The target was a ketosteroid isomerase-like protein from Lewinellaceae.

Target sequence: MIRPFVFLFTSLVTMPGVAQQFTGDQADIEAIRRAATAFSEAYVNADYERMANAYTENGHILPGGSPIVTGREAIVKRWRLPEGVKILEHATESVELKVLDDYAYDLGYYRGRTRRPDGSEAEWGGKYVIVWRKLDGEWLMHVDMWNSGE

Starting nanobody, numbered sequentially along the chain: QVQLQESGGGLVQAGGSLRLSCTASGRLESINAMGWFRQAPGKDREFVAAISRSGDFTDNAGSVKGRFTISRDNAKNTVYLQMNSLKPEDTAVYYCAAGIEFLGRTDAHVLYWGQGTQVTVSS

Backbone model:
């Protein structure tokens, strides 16, 4: 007996002007995108412990105008916001994400919005490249480099 | 929590020079870049120059390249803008700026502004 079954199609909508290349195991791709979303949520909530734990123990960030910052303790120090500053919005959009076993590279655009201490707001954005590693079943950022502008 | 105090503005004849200073005070551990923006009457505020916390990286707007030099004295938490060969189009209010990211060509990474100092270049 063969019964028809309903496939849940969640990706039938294509957005004009959005070109994405996702390659590799689908479960891994989805896990990486969930990890990226979780990092953005942590940043908006100023949850620095979750932000630091989004990186591998010896992970690296490469801020503009700065030496490479290595390790979770140094990374969280770099991400701490001054008093009166809040990230109101943060998101990433992968343009190319390729999973190769327990590594992935991910490049795309980021955007965000900041409330300054004087109450004014600024929108910002740029591009990034992230090397992800799968460690103990979790996808973590191992190298995170960005620069502002498009 | 961070205050920026500019000084050194004024009236100068075309071809002259001025040196602006900006001293930062307060909780500076998150400040990774400082710089200068300017706003002429009726125009948007525009980038002039930026310098990293270490002083190793600088950037200048094309319109001031070769004429303006940004530098810093980390012991005094002070950033300088040496302005040479001034032109009437350099007339503006000059604002010190500080942020958590290098300031690039946009004010999007600026967290703190000074009150501004007037530079007027007469012909």
């Amino acid at each position: 007996m063969i019964r028809p079954f309903v496939f849940l199609f969640t990706s039938l909508v294509t957005m004009p002007g959005v070109a994405q290349q996702f390659t590799g195991d689908q479960a891994d791709i989805e896990a990486i995108r969930r990890a990226a979303t979780a990092f953005s949520e942590a940043y908006v909530n100023a949850d620095y412990e979750r932000m630091a734990n989004a990186y591998t123990e010896n992970g690296h960030i490469l801020p503009g105008g700065s030496p490479i910052v290595t390790g979770r303790e140094a990374i969280v120090k770099r991400w701490r916001l001054p008093e009166g500053v809040k990230i109101l919005e943060h998101a990433t959009e992968s343009v190319e994400l390729k999973v190769l076993d327990d590594y992935a590279y991910d490049l795309g655009y980021y955007r965000g919005r900041t409330r300054r201490p004087d109450g004014s707001e600024a929108e910002w954005g740029g591009k990034y490249v992230i090397v992800w590693r799968k460690l103990d079943g979790e996808w973590l950022m191992h190298v995170d480099m960005w620069n502002s502008g498009e | 929590q961070v205050q920026l105090q500019e000084s050194g503005g004024g009236l100068v004849q075309a071809g002259g020079s001025l040196r602006l200073s900006c001293t930062a005070s307060g909780r500076l551990e998150s400040i990774n870049a400082m710089g200068w923006f300017r706003q002429a009457p009726g125009k948007d505020r525009e980038f002039v120059a930026a310098i990293s916390r270490s002083g190793d990286f600088t950037d200048n707007a094309g319109s001031v390249k070769g004429r303006f030099t940004i530098s810093r004295d980390n012991a005094k938490n002070t950033v300088y803008l040496q302005m040479n060969s001034l032109k009437p189009e350099d007339t503006a209010v000059y604002y010190c700026a500080a942020g958590i990211e290098f300031l690039g060509r946009t004010d999007a990474h600026v967290l703190y502004w000074g009150q501004g100092t007037q530079v007027t270049v007469s012909s």

All structures and binding effects described here were computed from modelled interfaces, and none was measured.

## Design 1: N32Y

N32Y, in CDR1, was predicted to strengthen binding. Asn32 had only grazed the target's Arg78, whereas tyrosine packed against it. An aromatic ring can lie along an arginine side chain, which probably explained the gain. This became the best design so far.

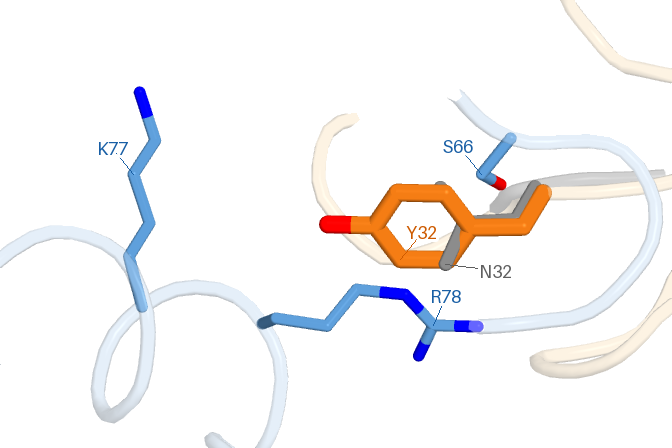
N32Y near target Ser66, Lys77 and Arg78, with the old side chain gray, the new one orange and target residues blue. Only one of the repeated predictions is pictured each time, with dashes for its possible hydrogen bonds; the text counts only contacts that most of the models share.

## Design 2: F57W

The CDR2 swap F57W was predicted to be harmless but no help, and was not kept. Both rings rested on the target's Gly65, and the larger one found no additional partner.

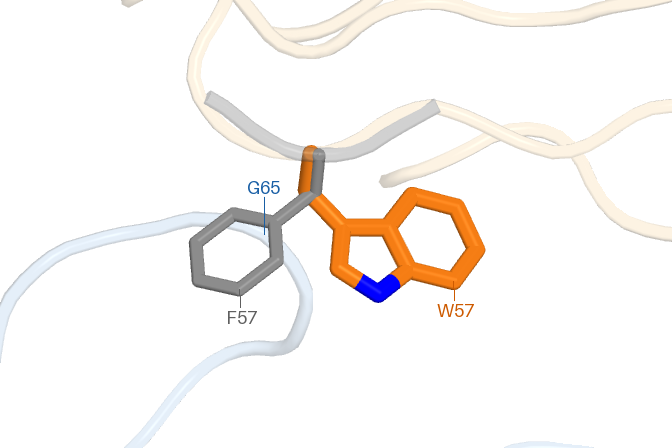
F57W beside target Gly65.

## Design 3: F102Y+A108I

F102Y+A108I, both in CDR3, came out far behind in the prediction and was dropped. Tyr102 pressed on the target's Gly64, which phenylalanine had only brushed, and Ile108 lay against the target's Trp124 as alanine had. These contacts did not explain the loss, and neither swap could be blamed alone.

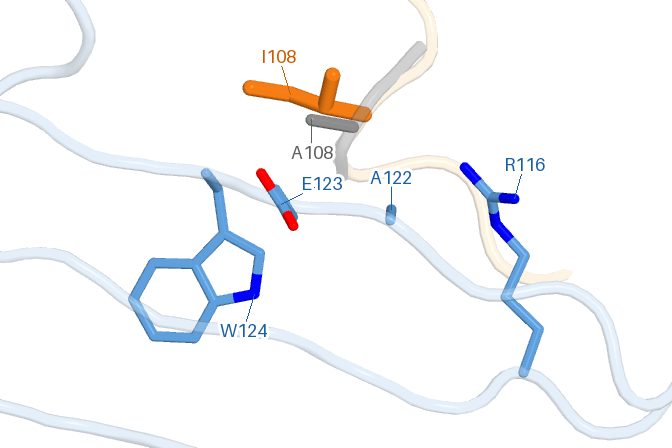
A108I with target Arg116, Ala122, Glu123 and Trp124.

## Design 4: Y112V

Y112V, at the end of CDR3, was predicted to weaken binding greatly. Tyr112 had packed on the target's Pro117, while valine made no lasting contact. Aromatic faces pair well with proline rings, and valine was probably too short to substitute. Tyrosine stayed.

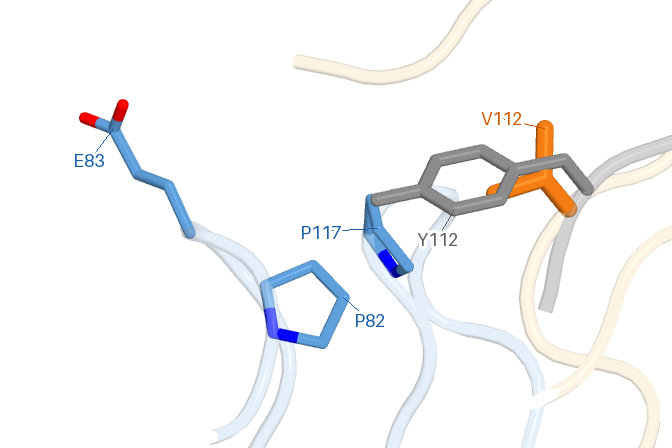
Y112V with target Pro82, Glu83 and Pro117.

## Design 5: Y112E

Y112E was predicted to be very harmful and was discarded. Glutamate hardly reached the target's Pro117. A flexible, charged side chain was presumably a poor replacement for a flat ring against this nonpolar surface.

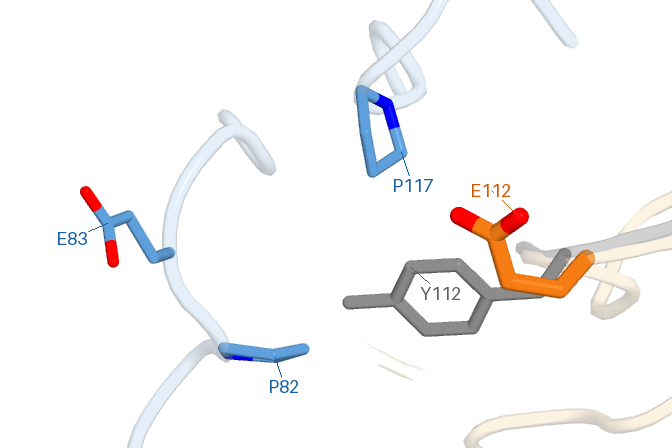
Y112E with target Pro82, Glu83 and Pro117.

## Design 6: I100R

The CDR3 swap I100R came out ahead in the prediction. Like isoleucine, arginine packed on the target's Pro82 and made a backbone hydrogen bond to its Arg78. It also reached the target's Leu81 and formed hydrogen bonds with its Tyr43 and the backbone of its Trp79. The long stem apparently preserved the packing while delivering a polar tip to new partners. Arg100 joined Tyr32 in the best design so far.

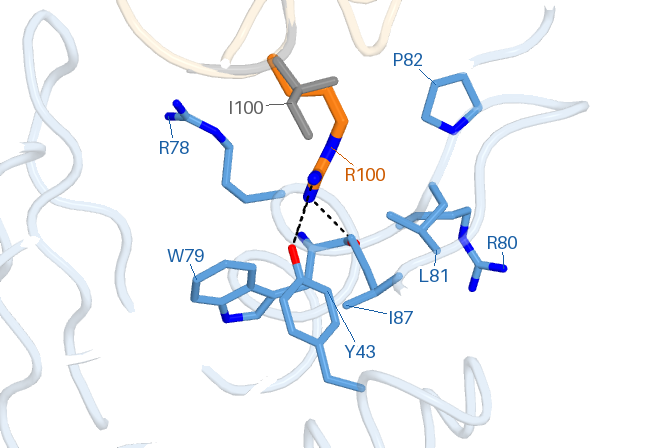
I100R among target Tyr43, Arg78, Trp79, Arg80, Leu81, Pro82 and Ile87.

## Design 7: R105L+Y112F

Together, the CDR3 swaps R105L+Y112F were predicted to weaken binding, and neither was kept. Leu105 lost the packing and backbone hydrogen bond that arginine had made with the target's Glu150. Phe112 still covered the target's Pro117 and added Pro82, while binder residues 102 and 103 gained contacts. Losing Glu150 was a plausible cause, though removing the tyrosine hydroxyl could also have mattered.

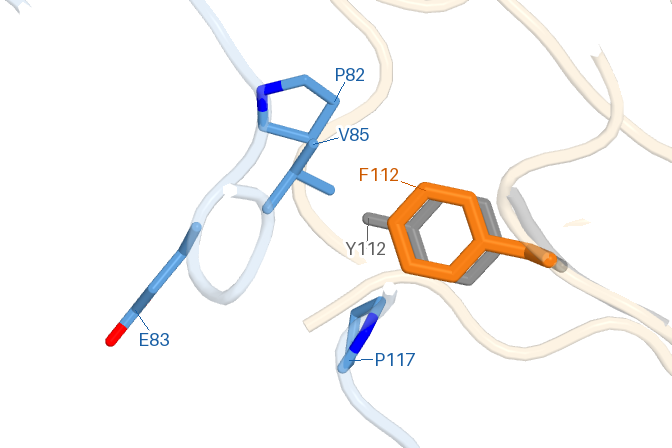
Y112F with target Pro82, Glu83, Val85 and Pro117.

## Design 8: G104A+D107S

G104A+D107S, in CDR3, came out about level in the prediction and was not adopted. Ala104 brushed the target's Ser148, where glycine had made no stable contact. Ser107 gave up aspartate's salt bridge to the target's Arg116 but kept the backbone hydrogen bond, and the binder's His109 slipped off target Trp124. The salt bridge seemed dispensable, at least in this combination.

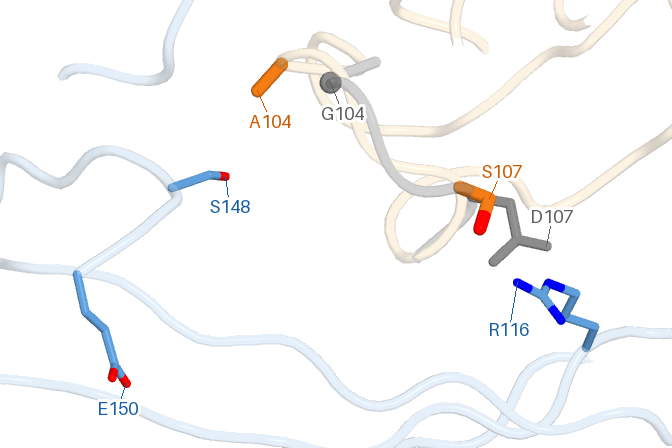
G104A+D107S with target Arg116, Ser148 and Glu150.

## Design 9: S30M+Y32E

The CDR1 pair S30M+Y32E was predicted to be harmful and was set aside. Met30 added the target's Leu81 to serine's contact with Pro82. Glu32, despite its complementary charge, only skimmed the target's Arg78, where tyrosine had packed. The binder's Arg100 also traded its contacts with target Tyr43, Trp79 and Leu81 for hydrogen bonds to the neighboring backbone. Either the missing ring or this rearrangement may have been costly.

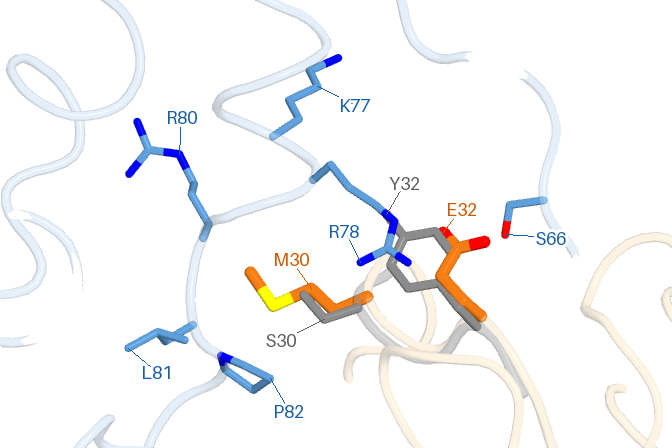
S30M+Y32E with target Ser66, Lys77, Arg78, Arg80, Leu81 and Pro82.

## Design 10: S52L+F102Y

S52L+F102Y, spanning CDR2 and CDR3, fell behind in the prediction and was dropped. Leu52 packed on the target's Gly65, which serine had touched lightly, and Tyr102 merely grazed target Gly64, like phenylalanine. The binder's Glu101 lost its packing on target Trp146. Both designs containing Tyr102 had now fared worse, but each carried a second swap.

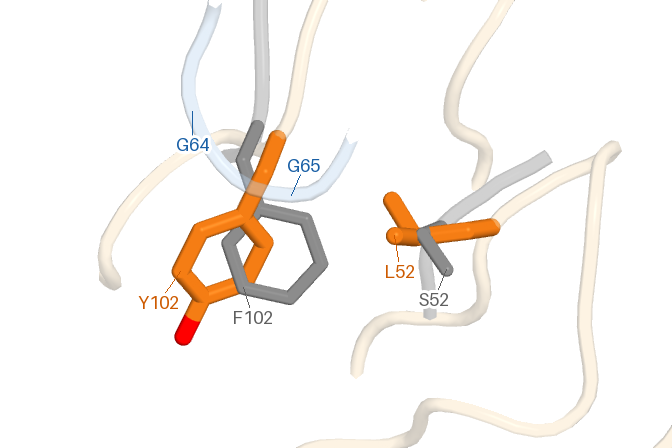
S52L+F102Y beside target Gly64 and Gly65.

## Design 11: R105K

R105K left predicted binding essentially unchanged, so arginine stayed. Lysine kept the backbone hydrogen bond to the target's Glu150 without arginine's packing. That packing therefore seemed to matter little when the bond and the positive charge remained.

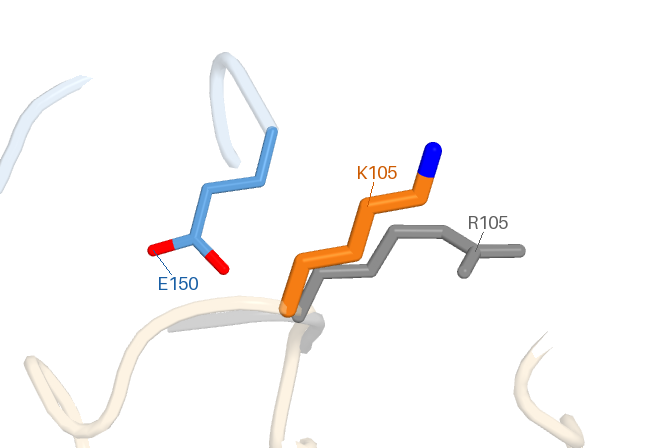
R105K beside target Glu150.

## Design 12: F57S

F57S was predicted to be harmless, though not worth keeping. Serine made only faint contact with the target's Gly65, where the ring had rested. Since neither enlarging nor removing the ring mattered, this contact probably contributed little.

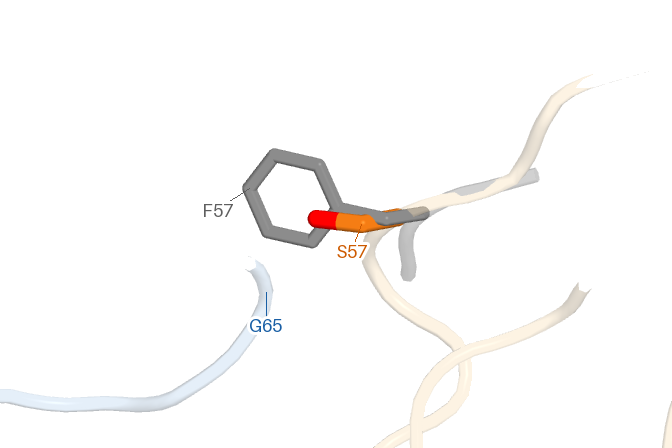
F57S beside target Gly65.

## Design 13: A108S

With A108S, the prediction came out about even, and alanine was retained. Ala108 had been in loose contact with the target's Arg116 and residues 122 to 124. Serine formed hydrogen bonds to target Glu150 and the backbone of Glu123, and the binder's Thr106 also bonded to Glu150. These bonds may simply have replaced similar ones with water.

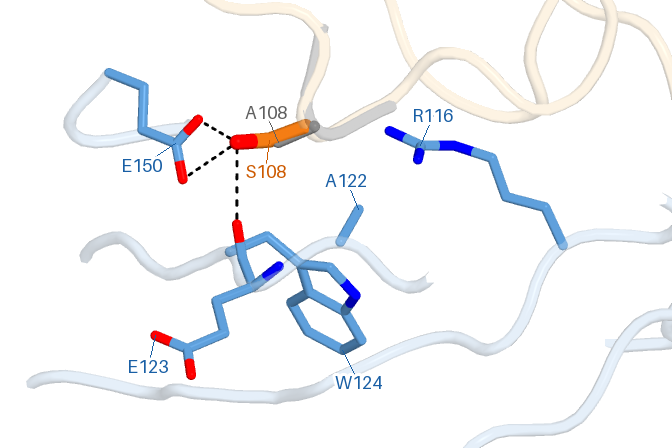
A108S with target Arg116, Ala122, Glu123, Trp124 and Glu150.

## Design 14: S54D+F102L

S54D+F102L was predicted to be helpful. In CDR2, Asp54 packed on the target's Pro67, where serine had lacked a regular partner. Leu102 settled on the target's Gly64 and Gly65, whereas phenylalanine had only grazed Gly64. The binder's Ser52 also gained a hydrogen bond to the Gly65 backbone. Glycines leave their backbone exposed, so a closer fit to this loop was a likely explanation, although the two swaps could not be separated. Both entered the best design so far.

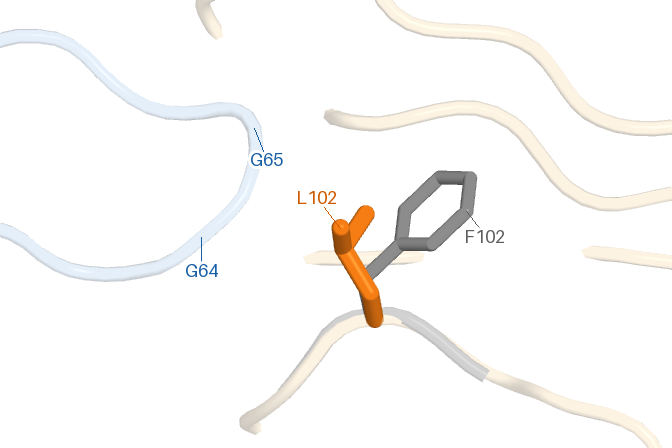
F102L beside target Gly64 and Gly65.

## Design 15: Y112R

The prediction put Y112R far behind, and it was rejected. Arginine still packed on the target's Pro117, although the binder's Asp54 lost contact with target Pro67. Taken with the valine and glutamate results, this suggested that reaching Pro117 was not enough and that position 112 needed an aromatic ring.

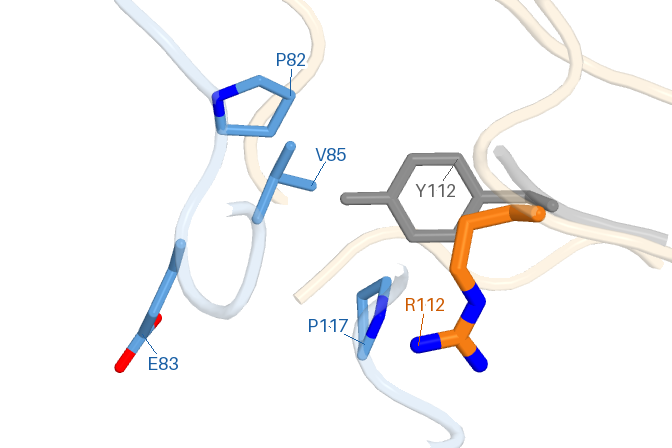
Y112R with target Pro82, Glu83, Val85 and Pro117.

## Design 16: G55Y

G55Y, in CDR2, was predicted to be neutral and was not carried forward. Tyrosine spread across the target's Gly65, Ser66 and Pro67, a stretch glycine had scarcely touched. The binder's Asp54 gained packing and a hydrogen bond with target Ser66, while its Ser52 stopped packing on Gly65. A broader footprint brought no net benefit.

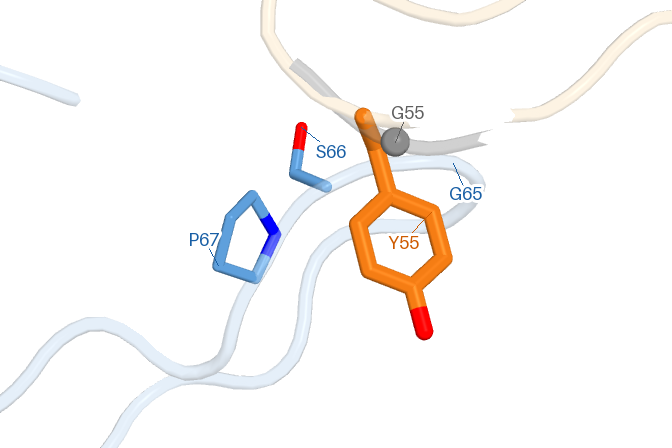
G55Y with target Gly65, Ser66 and Pro67.

## Design 17: Y32A+F57L

Weaker binding was predicted for Y32A+F57L, which was dropped. Ala32 no longer reached the target's Arg78, while Leu57 kept phenylalanine's contact with target Gly65. The binder's Ala108 gained packing on target Trp124, but its Ser30 lost a hydrogen bond to the target's Arg80 backbone and its Arg100 left Leu81. Given the earlier tolerance at position 57, losing Tyr32 was the likelier cause.

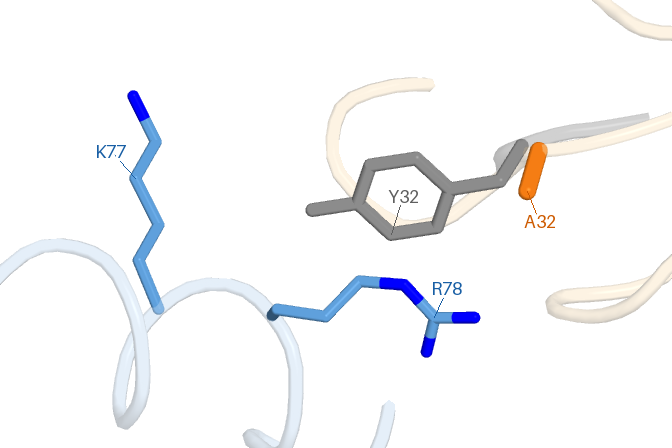
Y32A with target Lys77 and Arg78.

## Design 18: S52R+V110I

S52R+V110I was predicted to weaken binding severely and was not kept. Ile110, in CDR3, preserved valine's backbone hydrogen bond to the target's Arg116. Arg52 packed on target Gly65 and Ser66, but replaced serine's hydrogen bond to the Gly65 backbone with one to Gly64 and brought a positive charge near target Arg78. The binder's Glu101 gained a salt bridge to Arg78, while its Asp54 left Pro67. Repulsion or crowding at position 52 was plausible, though a cost from Ile110 could not be excluded.

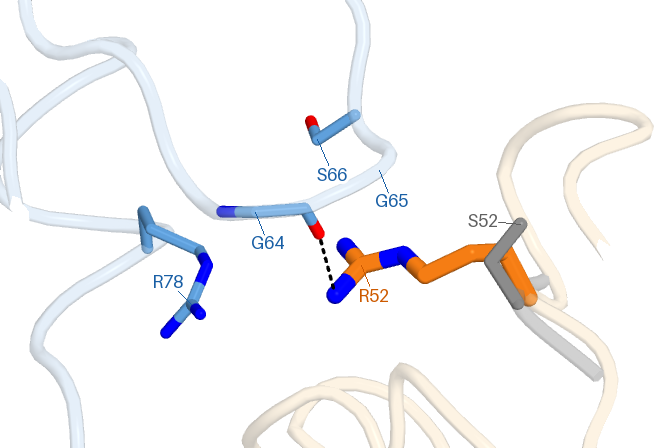
S52R with target Gly64, Gly65, Ser66 and Arg78.

## What the predictions favored

The best design overall was design 14, carrying N32Y+S54D+I100R+F102L. It came out far ahead of the starting nanobody in the prediction, with a confidently modelled interface.

Final sequence: QVQLQESGGGLVQAGGSLRLSCTASGRLESIYAMGWFRQAPGKDREFVAAISRDGDFTDNAGSVKGRFTISRDNAKNTVYLQMNSLKPEDTAVYYCAAGRELLGRTDAHVLYWGQGTQVTVSS

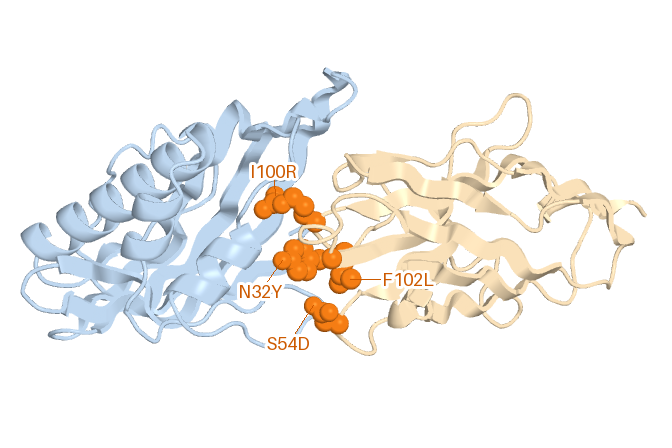
The final complex, with the target pale blue, the binder pale orange and the side chains that differ from the start as orange spheres.

The predictions favored tyrosine at binder position 112 against the target's Pro117, tyrosine at 32 against its Arg78, and arginine at 100 reaching its Tyr43, Trp79, Leu81 and Pro82. Along the target loop from Gly64 to Pro67, they favored Asp54 and Leu102 as a pair, with a small, hydrogen-bonding serine at 52. The binder's Glu101 on target Trp146, His109 on Trp124, and backbone bonds from positions 107 and 110 to Arg116 also supported the modelled interface. Position 57 tolerated both large and small side chains, and 105 accepted either arginine or lysine.

The clearest thing to avoid was a nonaromatic residue at 112. Removing the ring at 32, adding bulk at 52, and introducing Tyr102, Leu105 or Ile108 were also suspect, though each was seen only in paired swaps. Extra contacts alone did not reliably improve predicted binding.